The target was adenylosuccinate synthetase from Archaea.

Target sequence: MTSKDVCAAAICSDVGLGPKKVNEVILVFKSFITRVGEGPLENELSLEEIEKRNLKEFGSVTGRLRRVAPFNFNLAKRAIMLNSATSIALTKLDILFPEAKGIREYKELPSKAKEFVEEIEKRLKIPVTYIGTGPDAFDMIDRRYDH

Starting binder sequence: EEEEEEDFEVFVVILVEDYAILFLRNREKDRYVVVLFDIDNPDDIRPVAGARSSREEVRKAALEAMEELEDELDEETVKFLQRIFDLLWDRIVS

Predicted complex (target, then binder):
């Protein structure tokens, strides 16, 4: 599930805070989409493609194989607009690009992984400030100071 | 009892799937609140730690609350959130 018709101002209202200035809104996106529920999923991958790309994931509670699709720029643009997002935290880049696993510095990322991140920044027009590259908490690239 | 509107502001919102994590600060009193919120269940609002807690108590409670999301998210995602939280926390309280 990549986006909801929910905005940061509505969340503040729901917790009893008036619409106040929010300095940062960080949207966390997986590098690919997974879903267990029914309904349309744009560009959904076949089981063969999931296997070929090594993208299998299972629901933590259900144990079911998750449906998979590529990162959806239109859904991400919608989420950014609805929430006035200021930056993106991108998870599981290492699942999409296995050679990114364990990398903790942006310049060490494989070219295709860098191109993917840069396409996200170019098309979504906000920075990707945190990148998850593995299951360890420290398998992360922190780009806060890359500007 | 005093109104809770006094000078708390939302500094950061982190949105992940159906959850929001809000960081609130009262700059004048150097007090912090972290709220964990299920977007699909707005009546289930959980302040993780309040203004009377020390900075370290707030940090610990926030990390523990995120750990409870492993069943809804996955372990890798929770660890990613916890790491982002720690990085933001160091900036906010420094």
């Amino acid at each position: 599930m990549t986006s909801k018709d929910v905005c940061a101002a509505a969340i503040c209202s729901d917790v009893g805070l008036g619409p106040k200035k929010v300095n940062e809104v960080i949207l966390v996106f997986k590098s690919f989409i997974t879903r267990v529920g029914e309904g349309p999923l744009e560009n959904e991958l076949s089981l063969e493609e999931i296997e070929k790309r090594n993208l299998k994931e299972f629901g933590s509670v259900t144990g079911r194989l998750r449906r998979v699709a590529p990162f959806n720029f239109n859904l991400a643009k919608r989420a950014i607009m609805l929430n006035s997002a200021t930056s993106i935290a991108l998870t599981k880049l290492d699942i999409l690009f296995p050679e990114a696993k364990g990398i903790r510095e942006y310049k060490e990322l494989p070219s295709k992984a860098k191109e993917f991140v840069e396409e996200i920044e170019k098309r979504l027009k906000i920075p990707v400030t945190y990148i998850g590259t593995g299951p360890d908490a420290f398998d992360m690239i922190d780009r806060r100071y890359d500007h | 009892e005093e109104e809770e509107e006094e000078d708390f502001e939302v500094f950061v919102v982190i949105l992940v799937e159906d959850y929001a994590i809000l960081f609130l600060r009262n700059r004048e009193k150097d007090r912090y609140v972290v709220v964990l919120f299920d977007i699909d269940n707005p009546d289930d609002i959980r302040p993780v730690a309040g203004a009377r807690s020390s900075r370290e108590e707030v940090r610990k409670a926030a990390l523990e609350a995120m750990e409870e999301l492993e069943d809804e998210l996955d372990e890798e995602t929770v660890k990613f959130l916890q790491r982002i939280f720690d990085l933001l926390w160091d900036r906010i309280v420094s």

All structures and effects on binding described here were predicted by computer, and none was measured in the laboratory.

The first mutant, L88E, ranked about level with the starting design. Binder L88, in the second helix, had only grazed target E24, I26, Y130 and R144. The glutamate rested against target I26 and hydrogen-bonded to target Y130, but it also brought its negative charge near target E24, so gain and cost may have cancelled. The starting design remained the template, the design on which the next mutant was built.

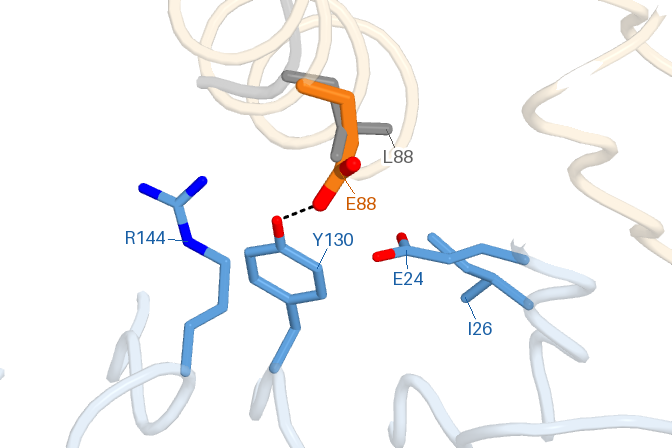
L88E near target E24, I26, Y130 and R144, with the old side chain in gray, the new one in orange and target residues in blue. These views use one predicted model apiece and draw its polar contacts as dashes; some don't hold up in repeat predictions, and the text doesn't count them.

V12L+V13L+D40N+D71P left the modelled interaction about as strong as before. Binder positions 12 and 13 lie in the first strand, which paired with the target strand carrying E24 and I26. Both leucines kept the contacts of the valines, and L13 also reached target A8. Binder N40 turned a salt bridge with target K4 into a hydrogen bond, while P71 made a backbone hydrogen bond to target S60. These modest exchanges were not carried forward.

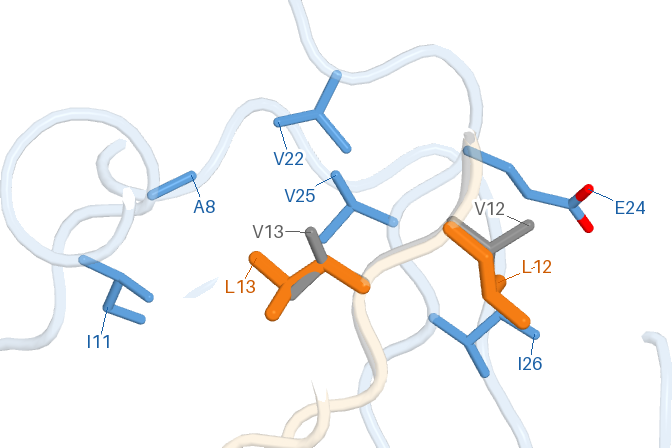
V13L and V12L beside target A8, I11, V22, E24, V25 and I26.

With E2R+E4D+E5L+F80S, predicted affinity was higher, and this mutant became the template. In the binder's N-terminal loop, which had made no lasting contact at these positions, R2 now lay against target V15 and L5 brushed target L17, while D4 stayed free. Binder E17 and D18 gained hydrogen bonds to target M1 and T2. In the second helix, F80 had touched a broad patch including target V28, A89, T91, Y130 and M140, of which serine kept only T91. The ring may have been too bulky for the helix to settle well, but the gain could equally have come from the loop.

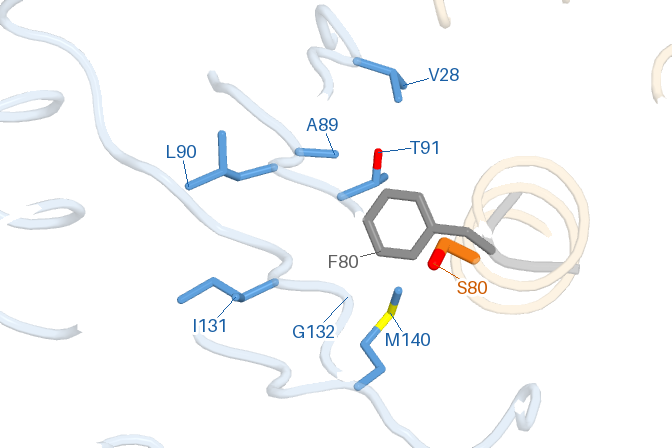
F80S facing target V28, A89, L90, T91, I131, G132 and M140.

On the new template, L88E made no appreciable difference to the ranking and was dropped. The glutamate kept the leucine's contact with target I26 and added a hydrogen bond to target Y130 and a salt bridge with target R144. Its closeness to the acidic target E24 may again have offset these, and the bonds to target M1 and T2 were lost.

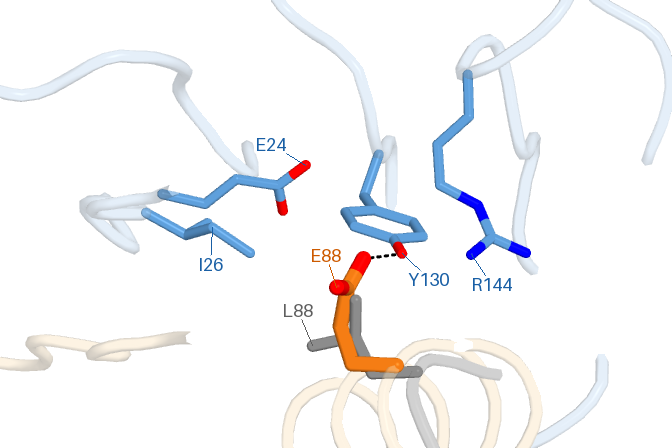
L88E among target E24, I26, Y130 and R144.

V13W+K79W+S80M+L87Q ranked far lower. Binder W13 kept the strand pairing and reached target A8 and C12, W79 leaned on target P135 and A137, and M80 covered much of the patch once occupied by phenylalanine. Binder Q87 hydrogen-bonded to target D142 but gave up the leucine's contact with target Y130 and its backbone bond to target R144. Crowding by the larger side chains or the loss at position 87 could each have outweighed the added contacts.

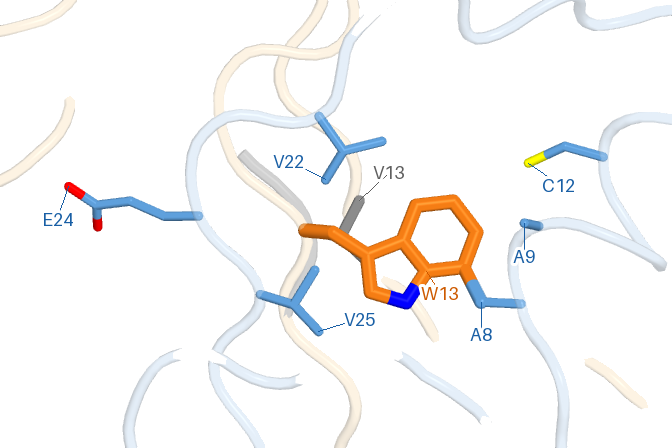
V13W next to target A8, A9, C12, V22, E24 and V25.

The modelled interface deteriorated sharply with L22E+D74Q+K79Y+S80D, and the binder shifted on the target. Binder D74, in the loop between the helices, had formed salt bridges with target K30 and K92, whereas the neutral glutamine hydrogen-bonded to target R66 instead. In the second strand, binder E22 largely lost the leucine's hold on target I11. Binder D80 hardly reached target T91, and Y79 found no stable partner. Removing a paired charge while placing acids by largely nonpolar surfaces probably cost several anchors at once.

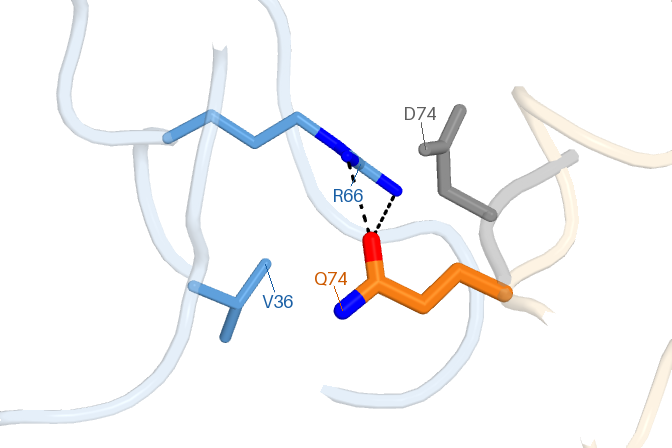
D74Q with target V36 and R66, the old binder laid onto the new pose.

F11R+L24G+I39L+E76R was expected to hurt binding. Binder R76 kept the glutamate's contacts with target K92, G134 and P135 and replaced a like-charge approach to target D94 with a salt bridge, but lost the hydrogen bond to the target G134 backbone. Binder R11 added a hydrogen bond to target N23, and L39 reached target I11. Binder G24, however, lost the leucine's contact with target L17, and glycine tends to destabilize a strand, making it one plausible cause.

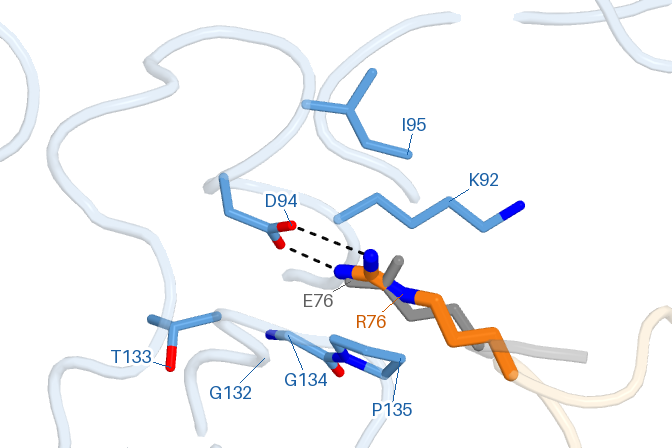
E76R beside target K92, D94, I95 and the stretch from G132 to P135.

For A20P+E76V+R83Q+R91M, predicted affinity was much lower. Binder V76 could not make the glutamate's hydrogen bond to target G134, and M91 lost the arginine's salt bridge with target E24, so polar links disappeared at both ends of the second helix. Binder Q83 still touched target A137, F138 and M140. Binder P20 still touched target I11, although proline may have strained the second strand. No single replacement could be blamed.

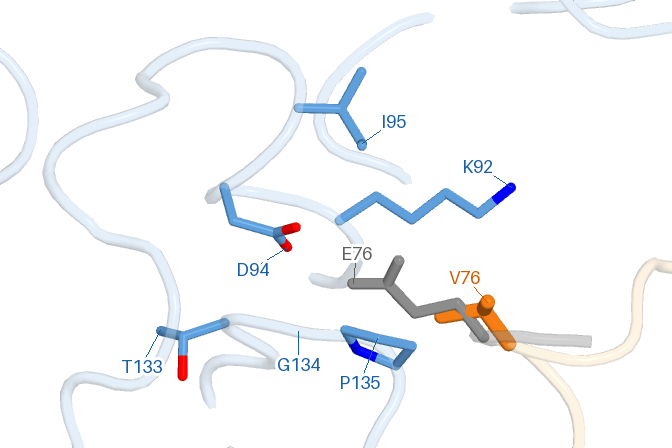
E76V near target K92, D94, I95, T133, G134 and P135.

L87D alone weakened the modelled interaction. The binder's leucine had lain against target Y130 and D142. Aspartate still touched target Y130, hydrogen-bonded to it and formed a salt bridge with target R144, but it placed a negative charge beside target D142. The new polar bonds apparently did not make up for that repulsion and the loss of a nonpolar side chain.

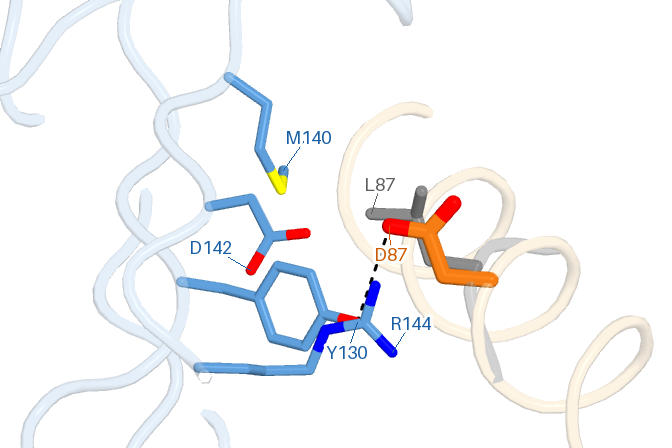
L87D among target Y130, M140, D142 and R144.

R2E+F37I+S80F+L87R, which undid two earlier replacements, ranked lower than the template. Binder E2 lost the contact with target V15, and I37 in the third strand moved from target I11 to V15. Binder F80 regained its broad patch, while R87 formed a salt bridge with target D142. Neither was enough to preserve the ranking, which fitted the idea that bulk at position 80 was dispensable without proving it.

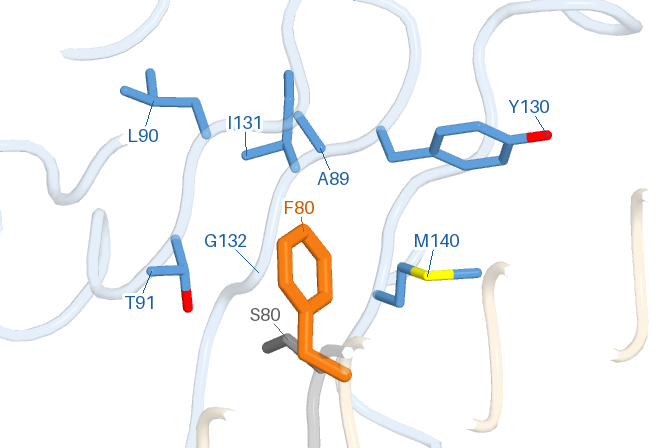
S80F facing target A89, L90, T91, Y130, I131, G132 and M140.

The single replacement F11L improved the modelled interface and was carried into the template. Binder F11 had made backbone hydrogen bonds with target N23 and E24, whereas the leucine only skimmed target E24. Elsewhere, binder L22 gained a contact with target V15, while binder V10 and I14 lost theirs with target C12 and I26. These contacts did not explain the gain.

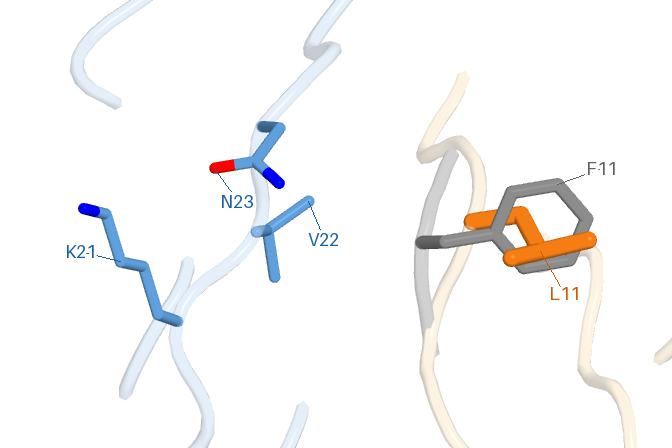
F11L alongside target K21, V22 and N23.

E6D+I39N+I45V+L73M left predicted affinity essentially unchanged and was not kept. Binder D6 preserved the backbone hydrogen bond to target K20, and N39 still touched target V6. The shorter V45 kept target V15 but lost D14, and M73 lost a backbone bond to target R66. These positions, in loops and the first helix, seemed to tolerate some variation.

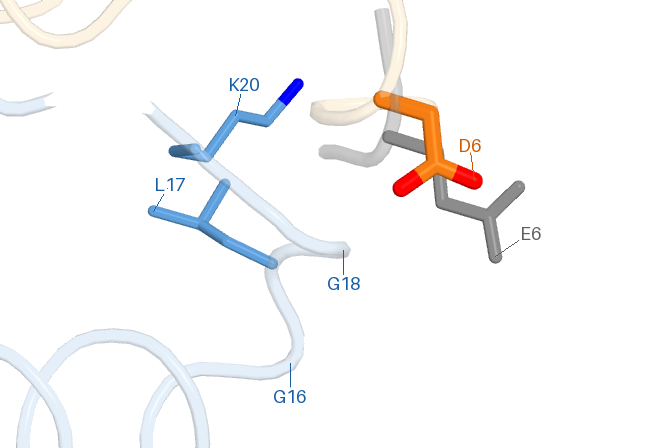
E6D near target G16, L17, G18 and K20.

The modelled interaction got weaker with L15M+F37L+L87W+L88F. Binder M15 kept the strand pairing and the contacts with target I11, L27 and N83, and added target V6. Binder W87 spread over target T129, Y130, M140, D142 and R144, and F88 reached target E24 as well as I26. However, binder L37 no longer touched target V15, and binder T77 lost its hydrogen bond to target T91. The two large rings may have disturbed the seating of the second helix.

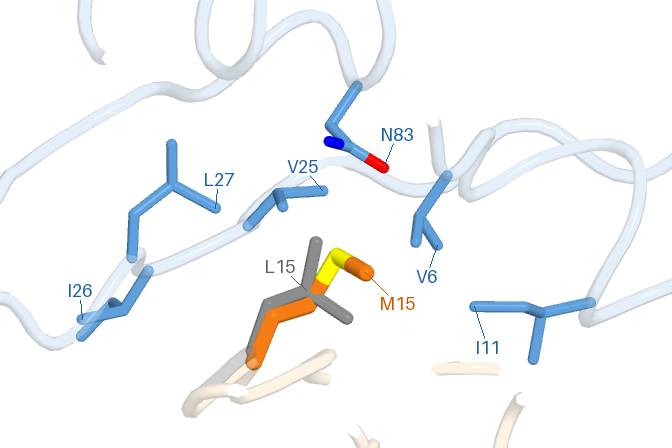
L15M surrounded by target V6, I11, V25, I26, L27 and N83.

Made on its own, V12L ranked lower. Like the valine, the binder's leucine lay against target E24 and I26. The losses came elsewhere, as binder L22 and F37 parted from target V15 and binder P42 from target D14. A longer side chain may have nudged the binder's sheet away from that target helix, though the same replacement had been tolerated in an earlier combination.

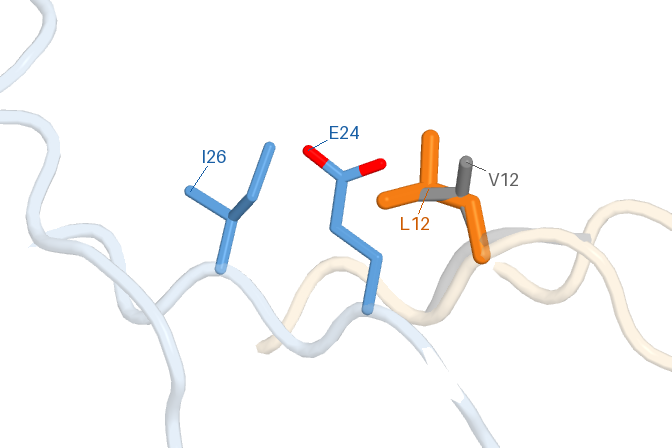
V12L against target E24 and I26.

V13L+L15I+E70M+D71T lowered predicted affinity. Binder L13 exchanged target V22 for A8 and V25, and I15 added target V6, both keeping their backbone pairing. In the first helix, binder M70 made no lasting contact, and T71 bonded to target S60 through the backbone. The first strand even gained backbone hydrogen bonds, so the contacts offered little explanation beyond binder L22 again leaving target V15.

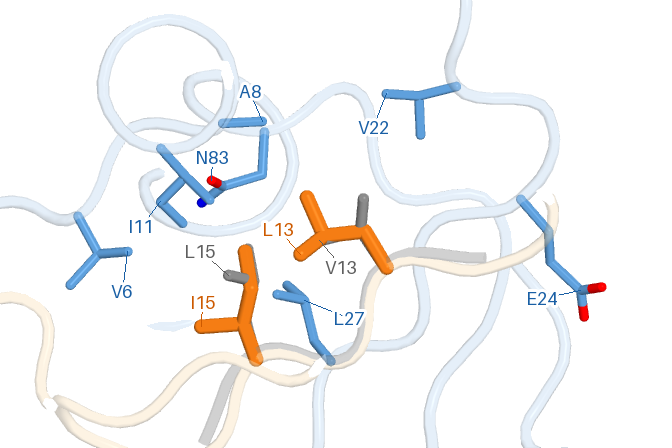
L15I and V13L with target V6, A8, I11, V22, E24, L27 and N83.

L22I+I39L+P42N+L87E was also expected to hurt. Binder I22 retained target I11 and V15, and L39 added target I11, but N42 mostly lost the proline's contact with target D14. Binder E87 resembled the earlier aspartate, pairing with target R144 while approaching the like charge of target D142. Since aspartate alone had ranked lower, this acid was a likely contributor.

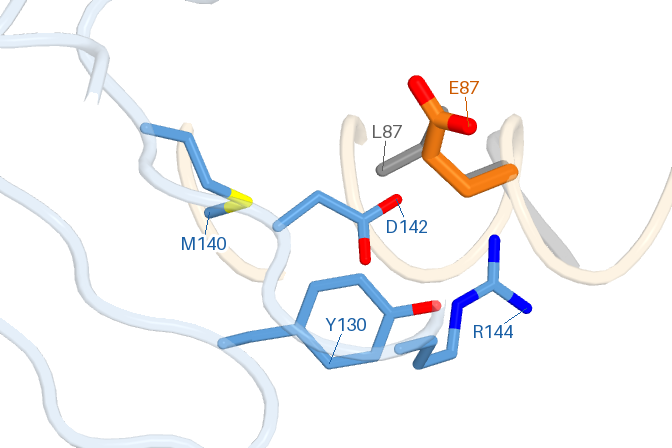
L87E among target Y130, M140, D142 and R144.

Tried on the template containing F11L, L88E neither raised nor lowered the ranking appreciably and was left out. As before, the glutamate kept target I26, bonded to target Y130 and R144, and sat near the like charge of target E24, with no net benefit in the prediction.

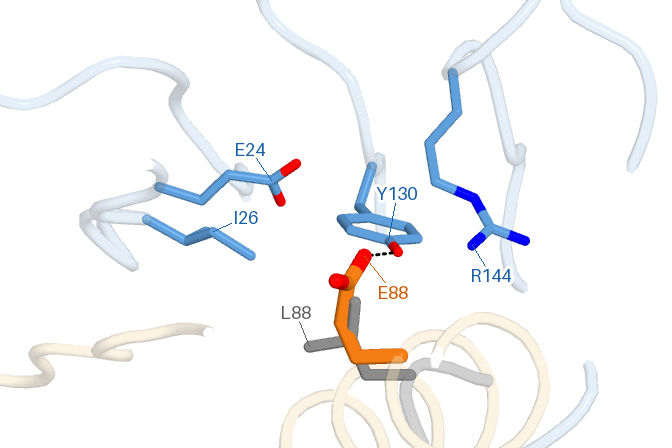
L88E with target E24, I26, Y130 and R144.

The best design overall was therefore E2R+E4D+E5L+F80S+F11L, which ranked higher than the starting design and had a confidently predicted interface.

Final binder sequence: EREDLEDFEVLVVILVEDYAILFLRNREKDRYVVVLFDIDNPDDIRPVAGARSSREEVRKAALEAMEELEDELDEETVKSLQRIFDLLWDRIVS

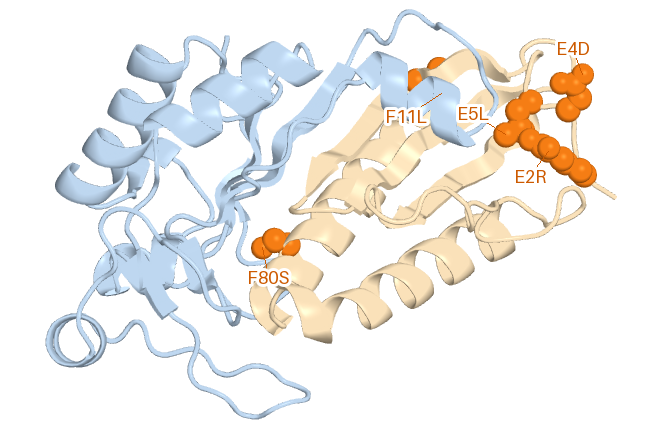
The whole final complex, with the target in pale blue, the binder in pale orange and the side chains that differ from the start as orange spheres.

The predictions favored a binder whose first strand paired with the target backbone at E24, I26 and V28, with moderately sized nonpolar side chains at binder V12, V13 and L15. Leucine was preferred to phenylalanine at binder position 11, and valine to leucine at 12. Nonpolar binder residues A20, L22, F37 and I45 covered the target helix around I11 and V15.

Along the binder's second helix, the predictions favored leucine at 87, against target Y130 and D142. Every mutant that changed it ranked lower, although only aspartate was tested alone. Position 88 accepted leucine or glutamate. The best design had a small serine at 80, acidic D74 paired with target K30 and K92, E76 bonded to the target G134 backbone, and R91 paired with target E24, though none of these was tested in isolation. The predictions argued against an acid beside target D142 and, less directly, against removing those polar anchors, putting glycine or proline in the second strand, or adding bulk merely to touch more of the target.